How does a nanobody grip a surface that mixes exposed backbone, nonpolar side chains and scattered charges? This site on a DUF2190 domain-containing protein from Corynebacterium, built from strands and loops, poses that problem. Every structure and binding effect described here is predicted by computation, and none is measured.

Target sequence: MHYTNQAKDLFNPGTDLTAAASAPVAGKTFVTISGAPTRGLFQVATATPGTTALGVAKYDAATGDLVGIARGHRIITVTAGEALPAGTTVQVGTNGQAVALTDGTPVGITMDTAAAGTDCYIALR

Starting nanobody: QVQLQESGGGLVQAGGSLRLSCAASGSISGMLAMTWYRQAPGKQREWVATMSFLDRTNYASSVEGRFTLSRDNAKNTVYLQMNSLKPEDTAVYYCNLWTLYADYWGQGTQVTVSS

Structure prediction before any mutation:
Amino acid sequence: MHYTNQAKDLFNPGTDLTAAASAPVAGKTFVTISGAPTRGLFQVATATPGTTALGVAKYDAATGDLVGIARGHRIITVTAGEALPAGTTVQVGTNGQAVALTDGTPVGITMDTAAAGTDCYIALR
Amino acid sequence: QVQLQESGGGLVQAGGSLRLSCAASGSISGMLAMTWYRQAPGKQREWVATMSFLDRTNYASSVEGRFTLSRDNAKNTVYLQMNSLKPEDTAVYYCNLWTLYADYWGQGTQVTVSS
């Protein structure tokens, strides 16, 4: 099976979760619980800007598809929602992308420098 | 094995200053950030300021321009200089050390700003 828009791990302690997407999700973006479990799987959707996240979608998933979710204490690629220097603490931005922390919940820290719209290695919280 | 000790809290008049310290002891591996949070009675804990492993600092908008982080590089100690204090800064301030492997929290230090 081929996955599209796959995130790359730099450090992975092996703690992925599997969920069902309740709406389309993009790989390399933050996701959160979107509803009660269905058929033994909890539901996820793109995380709301500034809020906490369950983790990062490891690849694209359509509504109803299974999606792998990267959880904290790991380093994985996340789409930068703006230019991010290395060592920047991030929060969830628009479309589940990483943006510099302002008044939201910190969800990670950049391990590399990335231009807006590109992949950024992020240590997840 | 990592222990955090906050100090420097107290009672201060509005407009005054305090300097909080967070000293980490023990073996630290994979350090990513040292962060201050605060919690006022009846409110959720809120993020205040963070210093990353590359010394980048970020501040909540409510404190930016008034609070400053610094670090003693010999030392695993981060300082929060709090100037122009307001009654709404009254809270227990908690230090957090975030590492690749675990989070560590101090016990908190009370800051009370009287009008």

Numbering runs sequentially along each chain, without an antibody scheme. Mutations are always in the nanobody, and each variant is compared with the incumbent, the best design so far.

## Variant 1: position 52

Q: Ser52 in CDR2 hydrogen-bonds to the backbone of target Gly87 and rests against target Ile109. What does lysine in its place do?

A: Computed binding goes down sharply, and no reliable pose emerges. A long, charged side chain probably cannot fit where serine approaches the backbone so closely.

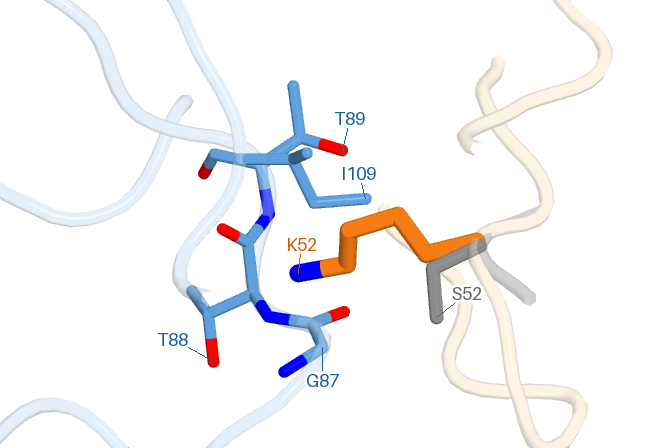
Lysine in place of Ser52, overlaid on the earlier pose near target Gly87 and Ile109, with the old side chain gray, the new orange and target residues blue. Dashes in these pictures mark polar contacts in a single prediction; the description keeps to bonds found in a majority of the models.

## Variant 2: positions 59 and 96

Q: Tyr59 in CDR2 grazes target Thr102, and Asn96 in CDR3 hydrogen-bonds to target Arg125. What follows from serine in place of Tyr59 and tyrosine in place of Asn96?

A: Predicted affinity holds about steady, so the incumbent stays. Tyr96 keeps the bond and packs against target Arg125, which gains a hydrogen bond from binder Tyr37 but loses its salt bridge to binder Asp103. These changes may cancel.

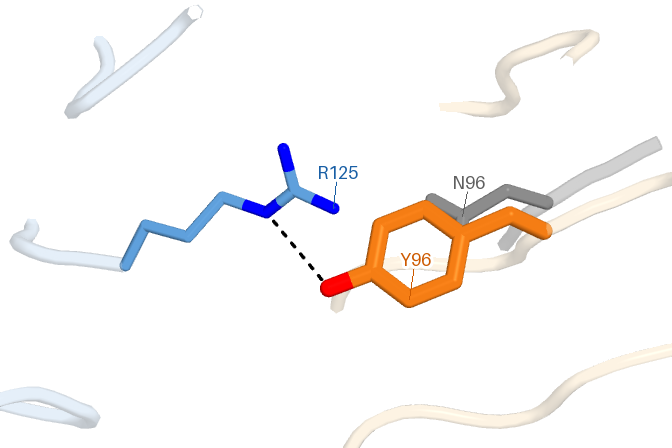
Tyrosine in place of Asn96, beside target Arg125.

## Variant 3: positions 32 and 56

Q: Leu32 in CDR1 contacts target Ile109, Met111 and Ala123. Arg56 in CDR2 lies along target Pro85, Gly87 and Thr88 and hydrogen-bonds to the Ala86 backbone. How do tyrosine in place of Leu32 and leucine in place of Arg56 fare?

A: The pair underperforms badly in silico, leaving the pose uncertain. Crowding at 32 or the lost bond at 56 could be responsible.

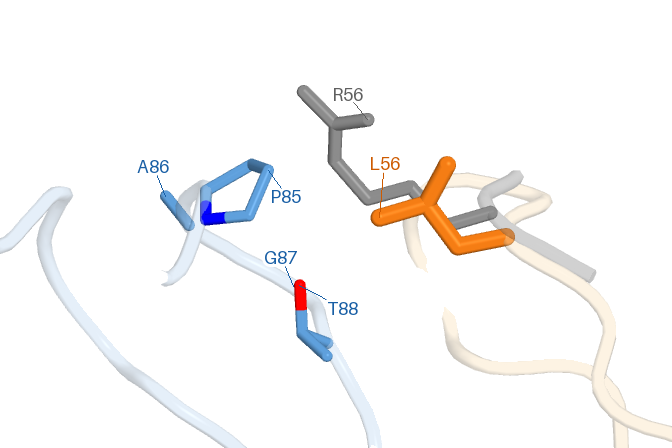
Leucine in place of Arg56, near target Pro85 through Thr88.

## Variant 4: positions 33 and 53

Q: Ala33 in CDR1 brushes target Ile109, while Phe53 in CDR2 covers target Gly87, Ile109 and Met111. What about valine in place of Ala33 and arginine in place of Phe53?

A: Predicted affinity decreases steeply, with no dependable pose. Putting a charge on this nonpolar patch is a plausible cause, though valine may contribute.

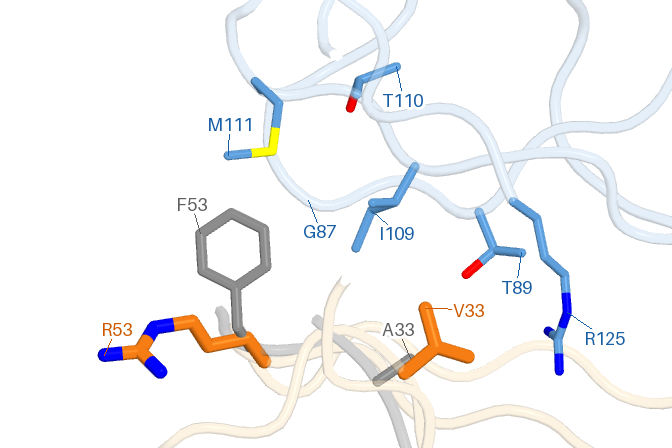
Valine in place of Ala33 and arginine in place of Phe53, near target Gly87, Ile109 and Met111.

## Variant 5: positions 52 and 56

Q: Ser52 and Arg56 bond to the target backbone at Gly87 and Ala86, respectively. What happens with aspartate in place of Ser52 and lysine in place of Arg56?

A: Computed binding goes far down, and the placement becomes unclear. Aspartate normally cannot donate a hydrogen bond as serine does, which may matter, but the two effects are entangled.

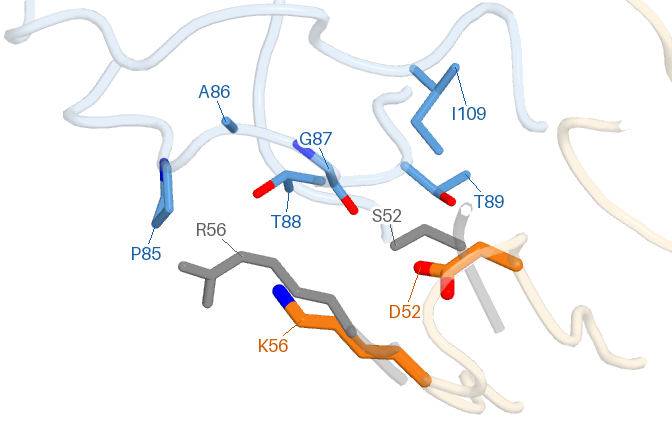
Aspartate in place of Ser52 and lysine in place of Arg56, near target Ala86, Gly87 and Ile109.

## Variant 6: position 102

Q: Ala102 in CDR3 only skims target His73. What does valine in its place do?

A: The variant roughly ties the incumbent in silico and is not kept. Valine also skims target His73, suggesting a peripheral position. Binder Tyr37 bonds to target Arg125 without evident benefit.

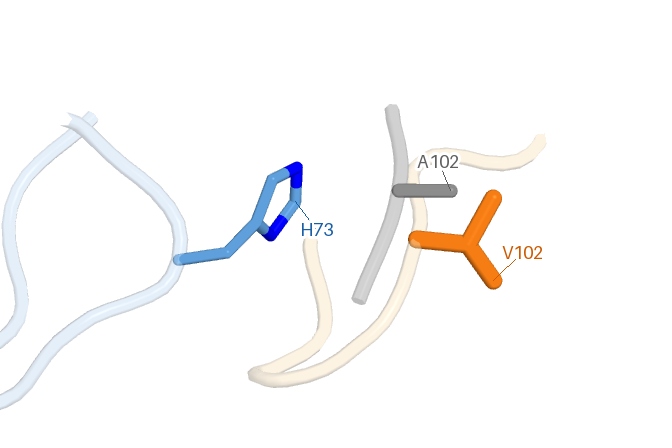
Valine in place of Ala102, near target His73.

## Variant 7: positions 32 and 52

Q: Leu32 sits on the target's nonpolar patch, and Ser52 against target Gly87. How do asparagine in place of Leu32 and lysine in place of Ser52 perform?

A: Predicted affinity decreases greatly, and no convincing pose is found. Lys52 does this alone, so asparagine's effect cannot be read.

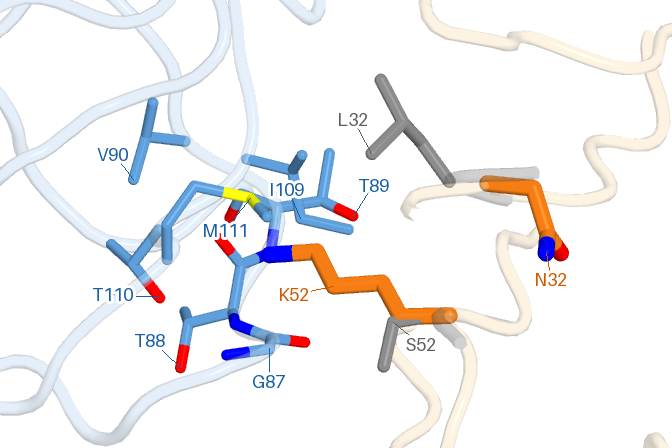
Asparagine in place of Leu32 and lysine in place of Ser52, overlaid on the earlier pose near target Gly87, Ile109 and Met111.

## Variant 8: positions 32 and 56

Q: Leu32 meets target Ile109, Met111 and Ala123, and Arg56 follows target Pro85 through Thr88. What comes of alanine in place of Leu32 and tyrosine in place of Arg56?

A: Down goes computed binding, by a wide margin and without a settled pose. Alanine may leave the patch underfilled, or tyrosine may fit poorly.

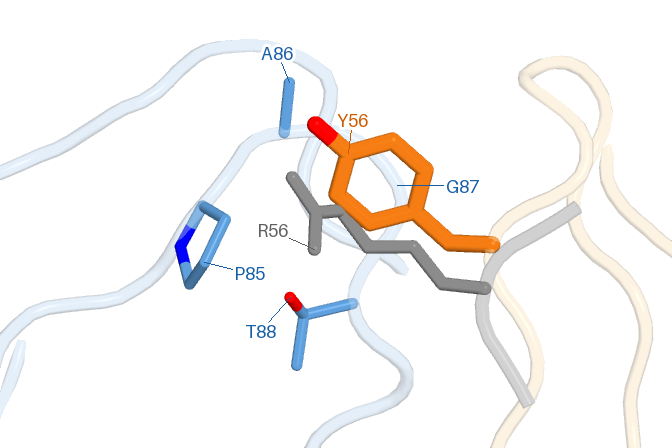
Tyrosine in place of Arg56, near target Pro85 through Thr88.

## Variant 9: positions 58 and 102

Q: Asn58 in CDR2 lightly touches target Thr89 and Leu101, and Ala102 skims target His73. What about tyrosine in place of Asn58 and threonine in place of Ala102?

A: This variant underperforms severely in silico and lacks a trustworthy pose. Since position 102 accepts valine, which is close to threonine in size, the ring at 58 is the likelier cause.

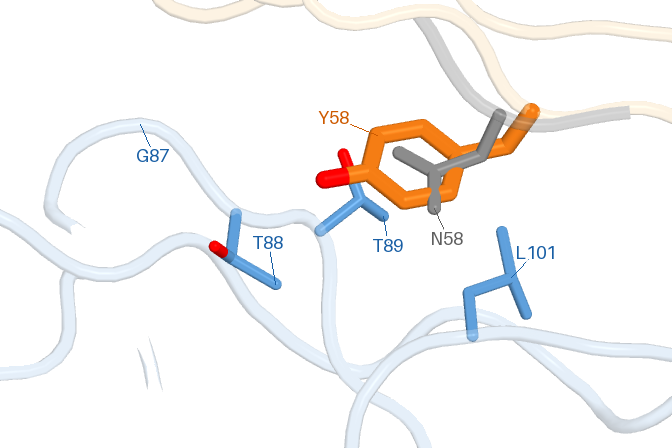
Tyrosine in place of Asn58, near target Thr89 and Leu101.

## Variant 10: position 56

Q: Arg56 lies along target Pro85 through Thr88, bonding to the Ala86 backbone. What does leucine in its place do alone?

A: Predicted affinity is essentially unchanged, and the incumbent remains. Leucine touches only target Gly87, so arginine's hydrogen bond seems dispensable. That points toward Tyr32 as the problem in variant 3.

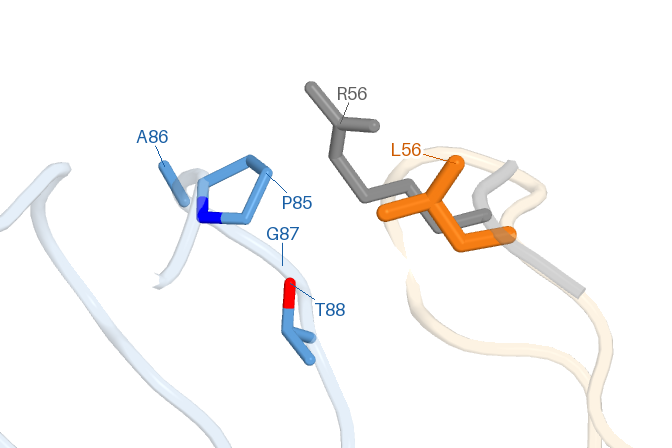
Leucine in place of Arg56, near target Pro85 through Thr88.

## Variant 11: position 54

Q: Leu54 in CDR2 rests on target Ala86 and Gly87. What does lysine in its place do?

A: Computed binding goes up substantially, making this the new incumbent. Lys54 touches only target Gly87, while binder Trp47 gains a hydrogen bond to the target Gly104 backbone and binder Tyr37 gains one to target Arg125. Lysine may suit a partly exposed spot and let the nanobody settle differently. The contacts do not fully explain the gain, since the Tyr37 bond also appears in neutral variants.

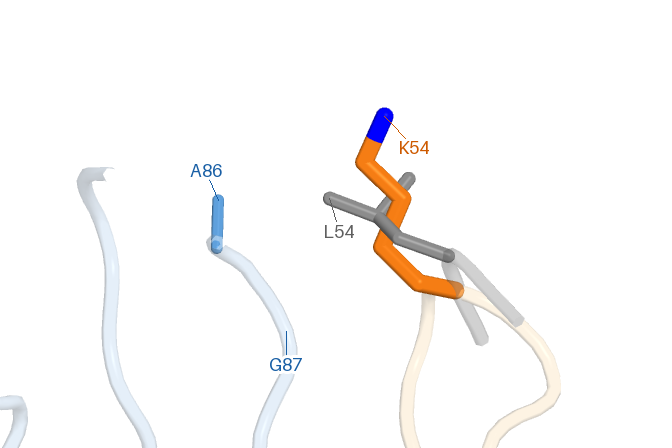
Lysine in place of Leu54, beside target Ala86 and Gly87.

## Variant 12: position 102

Q: With Lys54 carried forward, Ala102 still skims target His73. How does glycine in its place fare?

A: Computed binding barely moves, so alanine stays. Binder Thr99 loses its backbone hydrogen bond to target His73, apparently at little cost.

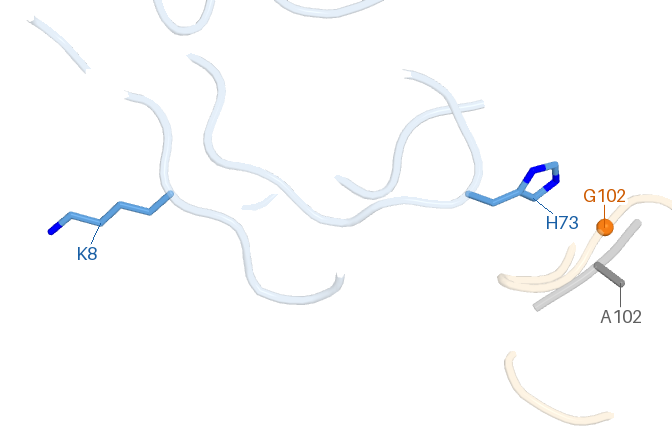
Glycine in place of Ala102, near target Lys8 and His73.

## Variant 13: positions 31 and 34

Q: Met31 and Met34 in CDR1 make no lasting target contact. What follows from phenylalanine in place of Met31 and isoleucine in place of Met34?

A: The pair outperforms the incumbent in silico, and both mutations join Lys54. Neither new residue holds the target. Binder Leu100 gains packing on target His73 and Arg74, while binder Leu32 lets go of target Ala123 and binder Trp98 of target Gly108. The loops may be subtly reshaped, but neither mutation can be credited alone.

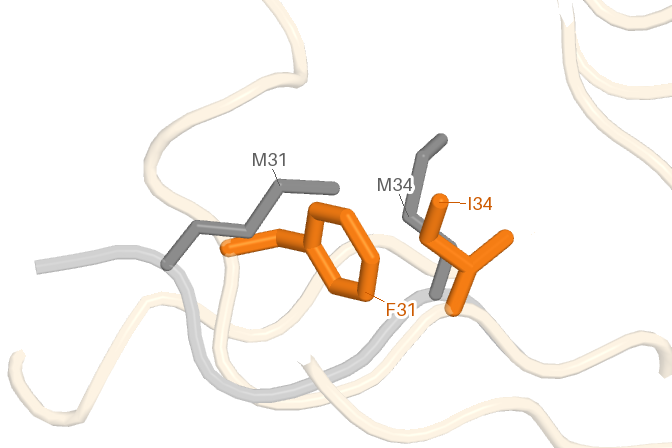
Phenylalanine in place of Met31 and isoleucine in place of Met34, with no target residue close enough to draw.

## Variant 14: positions 32 and 58

Q: Leu32 now rests on target Met111, and Asn58 packs against target Leu101 and bonds to its backbone. What about valine in place of Leu32 and tryptophan in place of Asn58?

A: A large decrease in predicted affinity follows, with no credible pose. Tryptophan may be too bulky, echoing Tyr58, or valine too short.

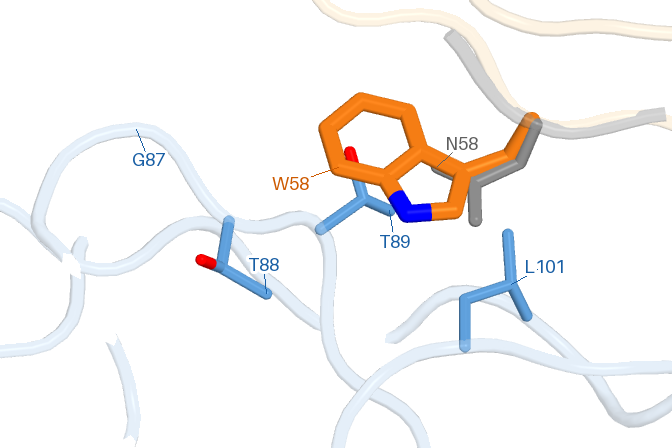
Tryptophan in place of Asn58, overlaid on the earlier pose near target Thr89 and Leu101.

## Variant 15: positions 35 and 52

Q: Thr35 in CDR1 grazes target Arg125, and Ser52 bonds to target Gly87. How do glutamate in place of Thr35 and histidine in place of Ser52 perform?

A: Computed binding goes down heavily, and the pose is unresolved. Histidine is another larger residue where room seems scarce, and glutamate's own effect is unknown.

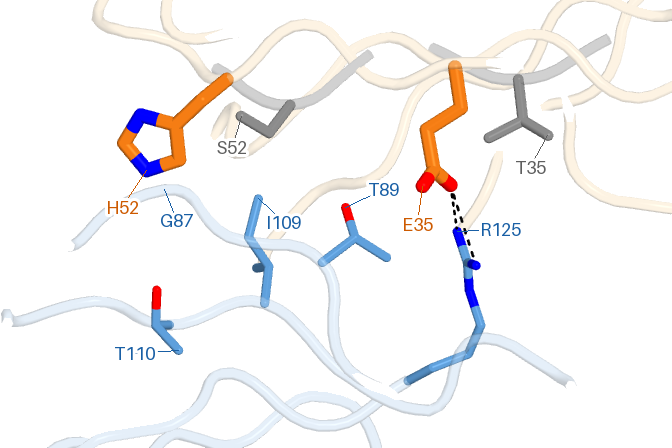
Glutamate in place of Thr35 and histidine in place of Ser52, near target Gly87, Ile109 and Arg125.

## Variant 16: position 32

Q: Leu32 contacts target Met111. What does tyrosine in its place do alone?

A: It underperforms markedly in silico. Tyr32 reaches target Ile109, Met111 and Ala123, but binder Leu100 loses its packing on target His73, Arg74 and Ile75. The ring probably gains local contact by displacing CDR3.

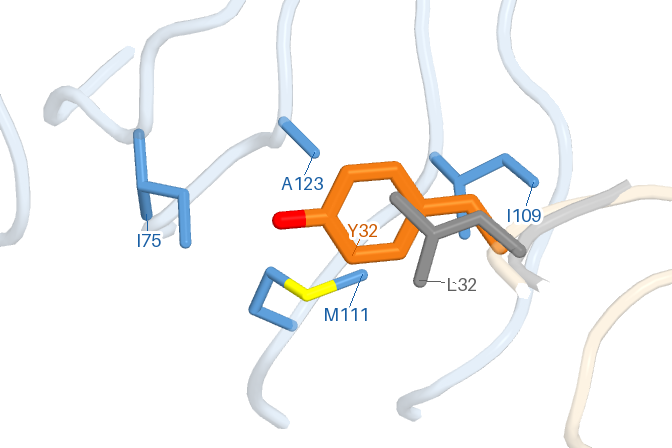
Tyrosine in place of Leu32, near target Ile75, Ile109, Met111 and Ala123.

## What the target wants

The best design is variant 13, carrying Phe31, Ile34 and Lys54. It far outperforms the start in silico, with a confidently predicted interface.

Final nanobody: QVQLQESGGGLVQAGGSLRLSCAASGSISGFLAITWYRQAPGKQREWVATMSFKDRTNYASSVEGRFTLSRDNAKNTVYLQMNSLKPEDTAVYYCNLWTLYADYWGQGTQVTVSS

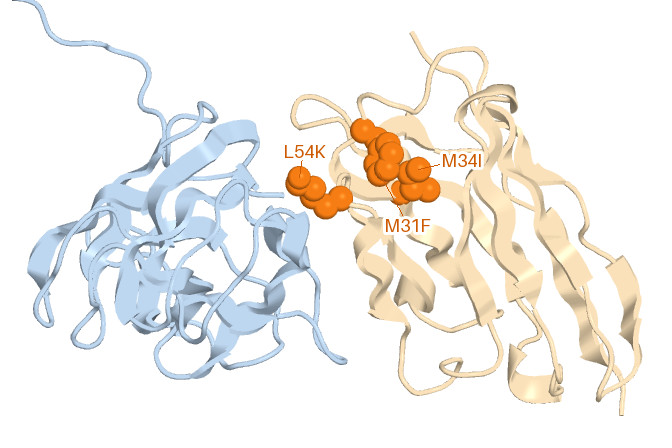
The final complex, with the target pale blue, the binder pale orange and the side chains that differ from the start as orange spheres.

The predictions favor small, polar Ser52 against the target Gly87 backbone, with hydrophobic Leu32 and Phe53 on the patch around target Met111. They prefer lysine to leucine at binder position 54, and the Phe31 and Ile34 pair to methionines. Binder positions 56 and 102 tolerate some change.

Further modelled contacts carry the rest of the interface. Binder Trp47, Asn58 and Ser61 hold the target loop from Leu101 to Pro106, and binder Leu100 covers target His73 through Ile75. Target Arg125 meets the ring of binder Trp98, a hydrogen bond from binder Asn96 and the negative charge of binder Asp103.

The predictions argue against larger or charged residues at binder position 52 and tyrosine at 32. On the weaker evidence of paired mutations, they also discourage shrinking Leu32, a charge at 53 and aromatic rings at 58.